# Swaps in a minibinder against a Dysgonomonas acyl carrier protein

Target, an acyl carrier protein from Dysgonomonas: MENKIEDLKRFILDRLCKEEFDIDFSFNVGIEKDLGFYGDEAAELIYYYGKKFEVDTSSFNFKIYFTPEEIIIYLLRKILPCLNPKKKELTIGDLVAGIKAGRLDEEVINASKEIESI

Starting minibinder: SSPAEEAARRAYYKAQRAFMRILYKFSDFAAKNGDKEKVKAFLESEIKEFEESKNEAEKRDKVEYEAYKKFLGLLNELLALLN

Modelled complex:
Amino acid sequence: MENKIEDLKRFILDRLCKEEFDIDFSFNVGIEKDLGFYGDEAAELIYYYGKKFEVDTSSFNFKIYFTPEEIIIYLLRKILPCLNPKKKELTIGDLVAGIKAGRLDEEVINASKEIESI
Amino acid sequence: SSPAEEAARRAYYKAQRAFMRILYKFSDFAAKNGDKEKVKAFLESEIKEFEESKNEAEKRDKVEYEAYKKFLGLLNELLALLN
Repeated sequence: MENKIEDLKRFILDRLCKEEFDIDFSFNVGIEKDLGFYGDEAAELIYYYGKKFEVDTSSFNFKIYFTPEEIIIYLLRKILPCLNPKKKELTIGDLVAGIKAGRLDEEVINASKEIESI
Repeated sequence: SSPAEEAARRAYYKAQRAFMRILYKFSDFAAKNGDKEKVKAFLESEIKEFEESKNEAEKRDKVEYEAYKKFLGLLNELLALLN
């Protein structure tokens, strides 16, 4: 498991410029919120995450976690602190939980967030 | 895709991620501060740093520069909505 966590961090770092982030990601780091992945780039990240770590992402509800590219103007008009109430944060810890479970869906993510909240 | 196409995609996404990070910083700051002038000044500061990154990209990478210009335009539209 610890080797897989390090592999996940390396996978993410390979998609960033070297100067953007420290290699010591915490589990609380948000994939969109902190790292900036959204739209098509986030979709690619999730696809290759599933391939690399053998995680079934077919039931992953992408649109409640990531902002689509084509509605950026809409978001600019509504960005005062009310994020979409149905939008959820996807974190490195959630991706680690997906690797452990072999799938990334709401059951796995909800269980992951219960553990992180304690 | 070719190495040149991949390099161009990475350059575009670098600017795109920087833009999204600013949106979240701004949203968080605005949620914690009800003072419109402080919120405006915060966004102006973030835009200044983003513009500096655009100017650096202009020296090295046309795709990165054009992406920064695009997203800078969106940030300026956001700033205008605060008036």

Every structure and every effect on binding described here was predicted by computation rather than measured.

## Mutant 1: Ser27Trp

Ser27Trp was disfavored by the calculation and was not kept. Ser27, on binder helix 1, had only grazed target Leu83, and the larger indole packed against it. Elsewhere, binder Met20 lost target Thr67, and binder Arg21 lost target Glu20 and Phe21. Binder Arg10 gained a salt bridge to target Asp14, but both it and Arg9 came near the like-charged target Arg15. In this background, those costs may have outweighed the added packing.

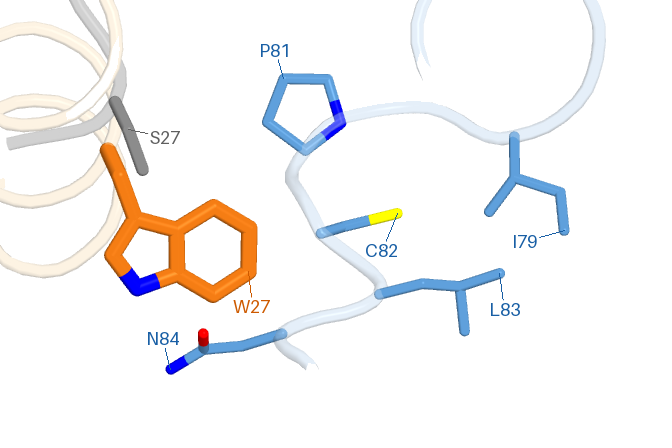
Ser27Trp near target Pro81, Cys82 and Leu83, with the old side chain gray, the new one orange and target residues blue. In every panel, a dashed line is a polar contact in that particular model; a bond that most other predictions lack is treated as absent in the text.

## Mutant 2: Arg10Ile + Leu23Met

This pair underperformed the starting design in silico by a wide margin, and no reliable complex emerged. On helix 1, Arg10 had hydrogen-bonded to the backbone of target Asp14 and Leu16, which an isoleucine side chain cannot do. Leu23 had rested on target Leu76, where flexible methionine might fit differently. Either swap could have been responsible.

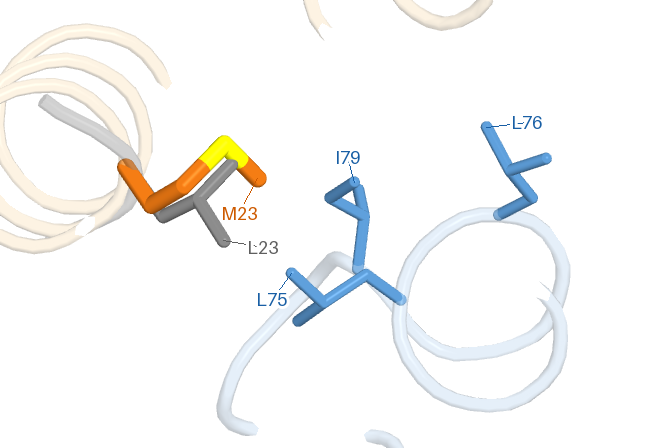
Leu23Met with target Leu75, Leu76 and Ile79.

## Mutant 3: Met20Asn + Ala30Val

The calculation strongly disfavored these helix 1 swaps and could not place the binder with confidence. Met20 had packed against target Glu32, Gly36, Tyr38 and Thr67, whereas Ala30 had no steady contact. Short, polar asparagine would fill the methionine's space poorly, making it the likelier cause, although it was not tested alone.

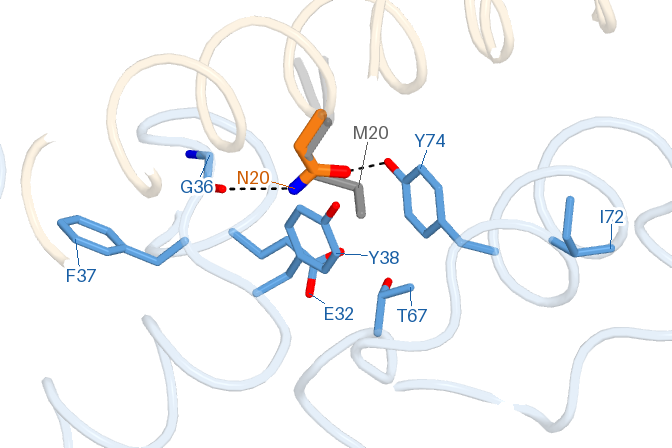
Met20Asn with target Glu32, Gly36, Tyr38 and Thr67.

## Mutant 4: Gln16Arg

Gln16Arg was far inferior by the score, leaving the binding mode unresolved. Gln16, in the middle of helix 1, had lain against target Tyr38. Although the target has acidic residues nearby, this position may be too confined for a long, charged side chain.

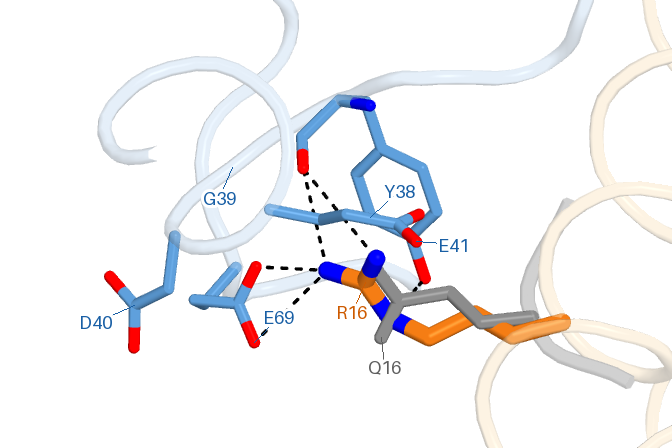
Gln16Arg with target Tyr38, Asp40, Glu41 and Glu69.

## Mutant 5: Tyr24His + Leu81Lys

This mutant outperformed the starting design in silico and became the best design so far. On helix 1, His24 kept the tyrosine's hydrogen bond to target Glu32 and its packing on Glu32 and Lys33, but gave up the bond to Lys87. On helix 3, Leu81 had touched target Arg77, while Lys81 lay against Leu76. Binder Asp28 also gained a salt bridge to target Lys33. The smaller ring may have let that pair approach, but the gain could not be divided between the swaps.

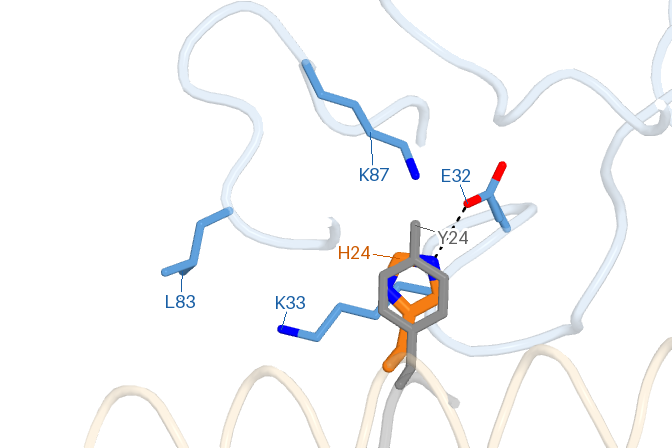
Tyr24His with target Glu32, Lys33 and Lys87.

## Mutant 6: Arg17Lys

Arg17Lys was inferior by the score to the best design so far. At this helix 1 position, lysine preserved the packing on target Leu16, Gly36, Phe37 and Glu41, the hydrogen bond to the Arg15 backbone and the salt bridge to Glu41. It lost the bridge to target Glu20, and binder Arg10 and Lys14 each lost a polar contact. Arginine's broad guanidinium group probably serves this acidic site better than a single amine.

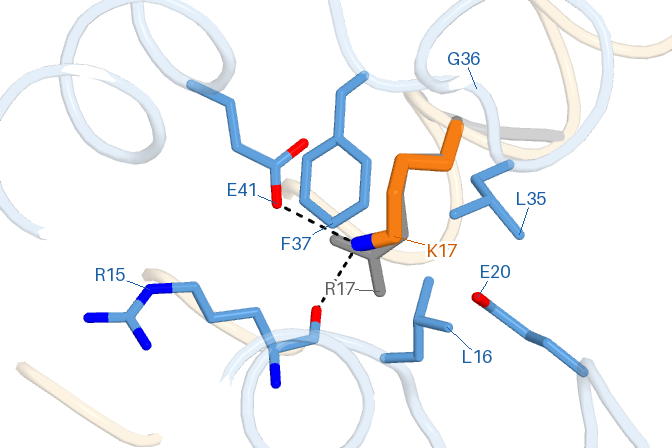
Arg17Lys with target Leu16, Glu20, Phe37 and Glu41.

## Mutant 7: Gln16Arg + Arg17Tyr

Together these swaps were heavily disfavored by the calculation, and no dependable pose remained. Tyr17 could not supply the charge that had paired with target Glu20 and Glu41. However, Gln16Arg, beside target Tyr38, had already caused a similar loss alone, so the tyrosine's own effect was unknown.

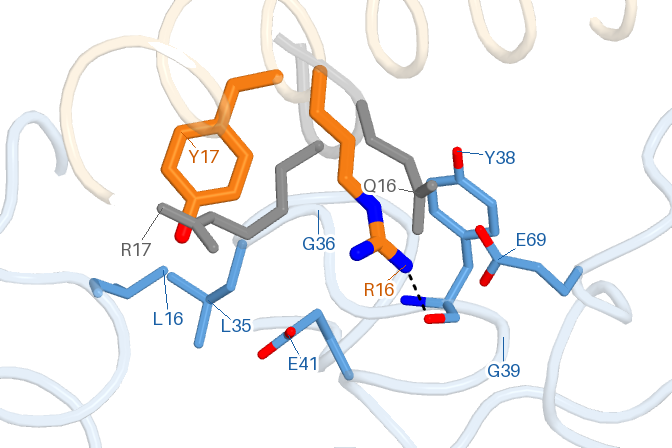
Arg17Tyr and Gln16Arg with target Leu16, Gly36, Tyr38 and Glu41.

## Mutant 8: Arg17Val + Phe71Glu

The mutant badly underperformed in silico, with no well-defined complex. Valine lacked both the reach and the charge of Arg17. Phe71, on helix 3, had only brushed target Tyr38, but glutamate there might have disturbed the binder's own hydrophobic packing. The two effects were not separated.

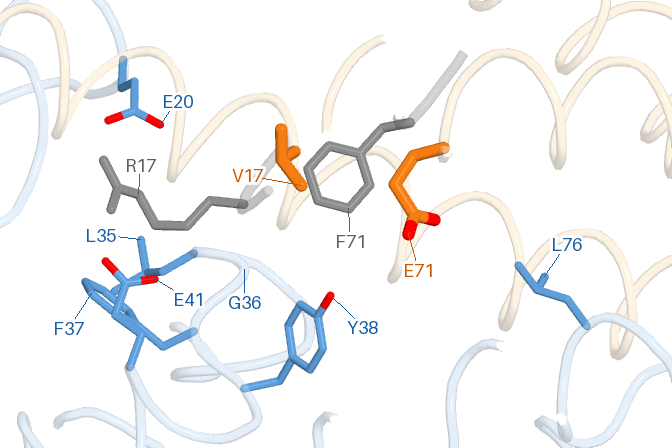
Arg17Val and Phe71Glu laid onto the earlier design's pose, with target Glu20, Tyr38 and Glu41.

## Mutant 9: Tyr13Phe + Leu74Lys

By the score, this pair was far inferior to the best design so far. Phe13, on helix 1, still packed on target Glu41. Lys74, on helix 3, reached target Leu76, whereas Leu74 had no steady contact in the preceding model. Binder Lys14 lost target Cys17 and Glu19, and the contacts of Arg10 and Arg17 rearranged. These modest changes did not explain so large a drop, though a charge beside a leucine could be costly.

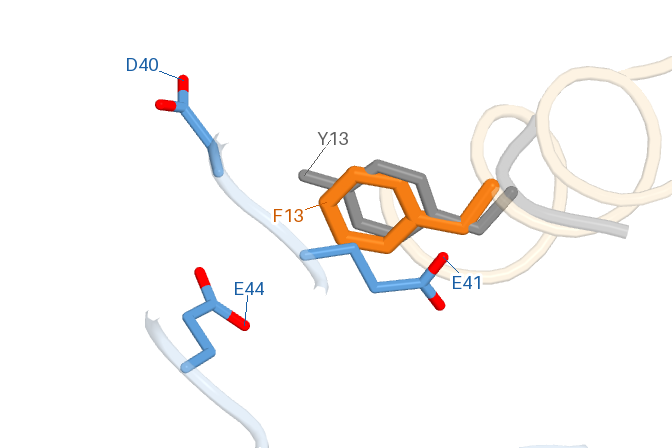
Tyr13Phe with target Asp40, Glu41 and Glu44.

## Mutant 10: His24Tyr + Glu52Lys

The calculation disfavored this combination. Tyr24 regained its hydrogen bond to target Lys87, while position 52, on helix 2, had no steady target contact with either side chain. Binder Lys14 and Arg17 lost salt bridges to target Glu19 and Glu20, and binder Arg10 paired with target Asp14 but neared Arg15. The result was consistent with a preference for His24, although the charge reversal at 52 may have contributed.

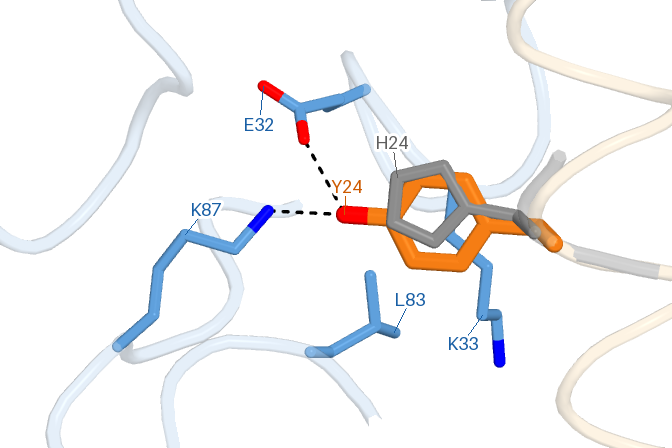
His24Tyr with target Glu32, Lys33 and Lys87.

## Mutant 11: Phe71Leu

Phe71Leu was essentially level by the score and was not carried forward. Leucine gave up the ring's faint contact with target Tyr38. Binder Tyr13 and Gln16 gained hydrogen bonds to target Glu44 and Tyr38, respectively, while binder Arg10 lost one to the target Leu16 backbone. The aromatic ring at 71 appeared dispensable when another hydrophobic side chain replaced it.

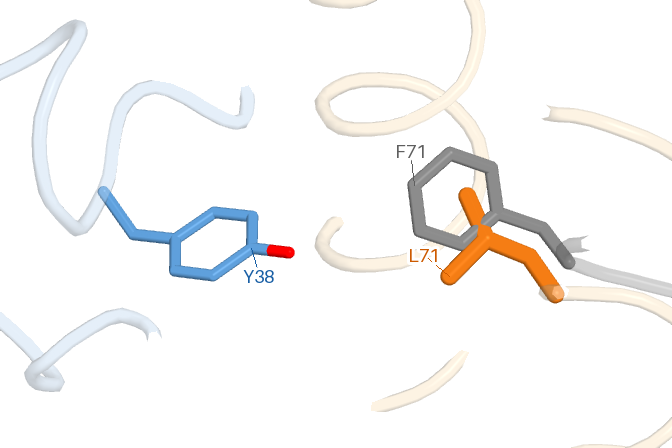
Phe71Leu with target Tyr38.

## Mutant 12: Ser27Trp

Made in the His24 and Lys81 background, Ser27Trp was favored by the calculation and became the best design so far. Serine had only skimmed target Cys82. The pose shifted, and tryptophan packed along target Cys82, Leu83, Asn84 and Pro85 and hydrogen-bonded to the Pro81 backbone. Binder Phe26 also reached Cys82, while binder Arg10 lost its bonds to the target backbone.

An indole offers a broad face and an NH donor, both well suited to this loop. The same swap had been disfavored in the starting design, so the intervening swaps probably allowed a pose that used the ring more fully.

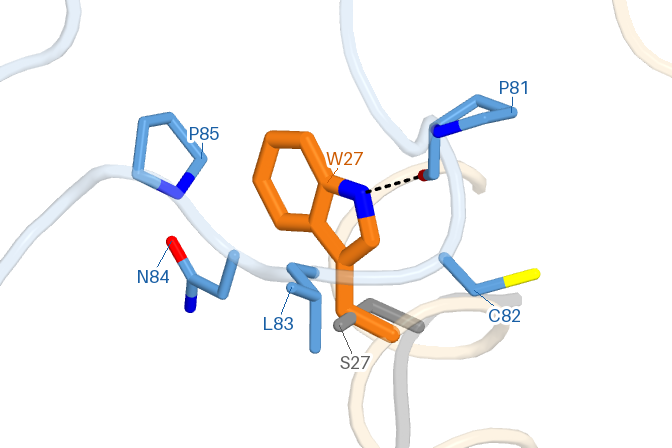
Ser27Trp with the target loop from Pro81 to Pro85.

## Mutant 13: Trp27Ser + Glu52Ala

This mutant underperformed the best design so far in silico. Ser27 made only glancing contact with target Cys82 and Leu83, and binder Phe26 lost Cys82. Binder Arg10 recovered its bonds to the target backbone, apparently without compensating. Position 52 remained off the interface, so removal of the indole was the more plausible cause.

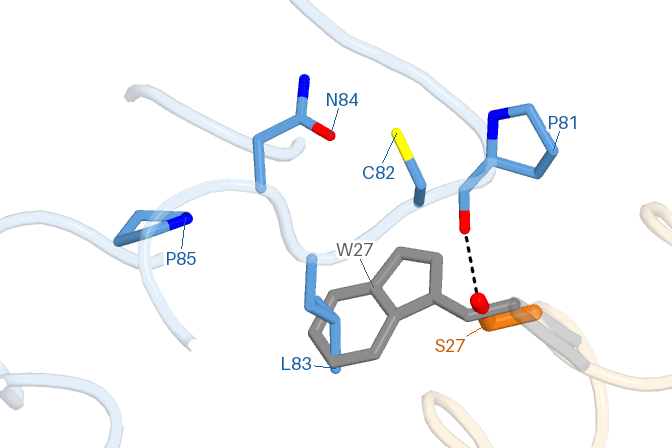
Trp27Ser with target Pro81, Cys82, Leu83, Asn84 and Pro85.

## Mutant 14: Gln16Leu + Phe19Val

The calculation strongly disfavored the pair and found no trustworthy pose. On helix 1, Gln16 had packed on target Tyr38 and Phe19 on target Ile72. Leucine removed a polar amide, and valine probably fell short of the isoleucine. Either change, or both, could have undermined the interface.

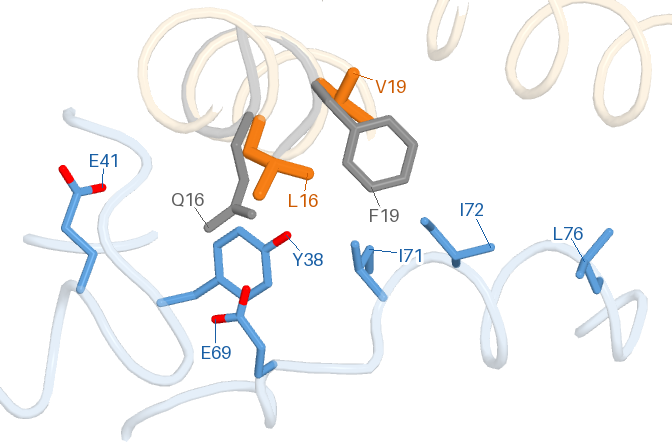
Gln16Leu and Phe19Val with target Tyr38, Glu69 and Ile72.

## Mutant 15: Glu52Ala + Ala67Gly

This pair was superior by the score and became the best design so far. Neither position 52 on helix 2 nor position 67 on helix 3 made steady target contact, before or after. Binder Arg10 hydrogen-bonded to the target Asp14 backbone, binder Tyr13 to target Glu44, and binder Lys14 packed on target Cys17. Binder Lys81 lost target Arg77. Any benefit was presumably indirect, perhaps through helix packing, and neither swap was tested alone.

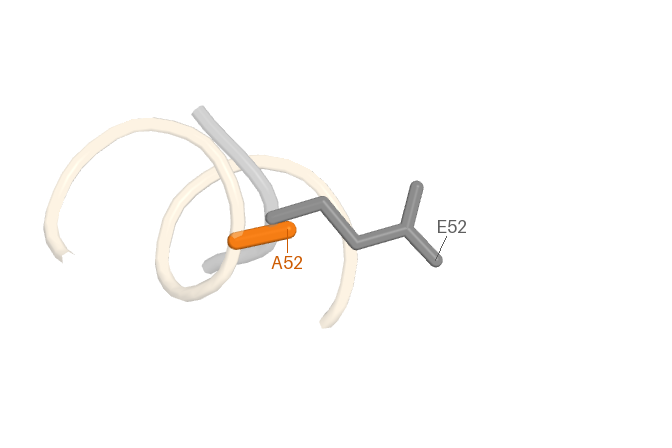
Glu52Ala, with no target residue close enough to be drawn.

## Mutant 16: Gln16Met + Leu82Ile

In silico, this mutant greatly underperformed the best design so far. Met16 kept target Tyr38 and added Glu69, while Ile82, at the end of helix 3, lost the leucine's light contact with target Pro81 and Cys82. Despite some gains, including a salt bridge from binder Glu77 to target Arg77, binder Trp27 lost target Leu75 and Cys82. A loosened hold on that loop may have mattered, but which swap caused it was unclear.

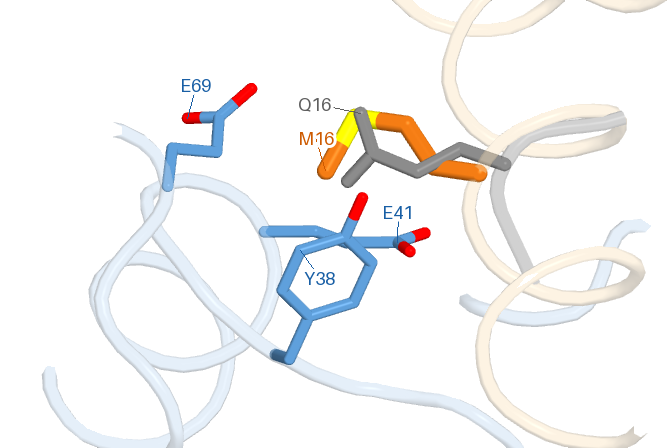
Gln16Met with target Tyr38, Glu41 and Glu69.

## The best design

Mutant 15 was the best overall and was far superior to the start by the score, with a confidently predicted interface. It carried Tyr24His + Ser27Trp + Glu52Ala + Ala67Gly + Leu81Lys.

Final sequence: SSPAEEAARRAYYKAQRAFMRILHKFWDFAAKNGDKEKVKAFLESEIKEFEASKNEAEKRDKVEYEGYKKFLGLLNELLAKLN

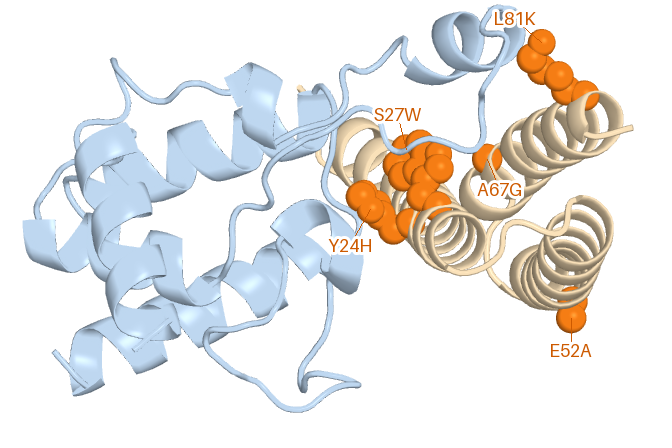
The whole final complex, with the target pale blue, the binder pale orange and side chains that differ from the start as orange spheres.

## What the predictions favored for this target

Binder helix 1 carried most of the modelled interface. The predictions favored arginine at 17, lying across target Leu16, Gly36 and Phe37 and pairing with Glu41. Even lysine was inferior there. Binder Arg9 and Arg10 paired with target Glu44 and Asp14, and Tyr13 hydrogen-bonded to Glu44. In the middle of the helix, the favored designs retained neutral, polar Gln16 against target Tyr38, and large hydrophobic Phe19 and Met20 against target Ile72 and the Gly36 to Tyr38 stretch.

Farther along, the predictions favored His24 beside target Glu32, with binder Asp28 paired to target Lys33. Trp27 on the target's Pro81 to Pro85 loop was favored once His24 and Lys81 were present. Helix 3 added contacts to target Ile72, Leu76 and Pro81 through binder Leu74, Glu77, Leu78 and Lys81.

The clearest things to avoid were arginine at 16 and lysine at 17. Every other mutant that altered either position was also strongly disfavored. So were those that shrank Phe19 or Met20, removed Arg10, or put a charge at 71 or 74, although each of these carried a second swap that could share the blame.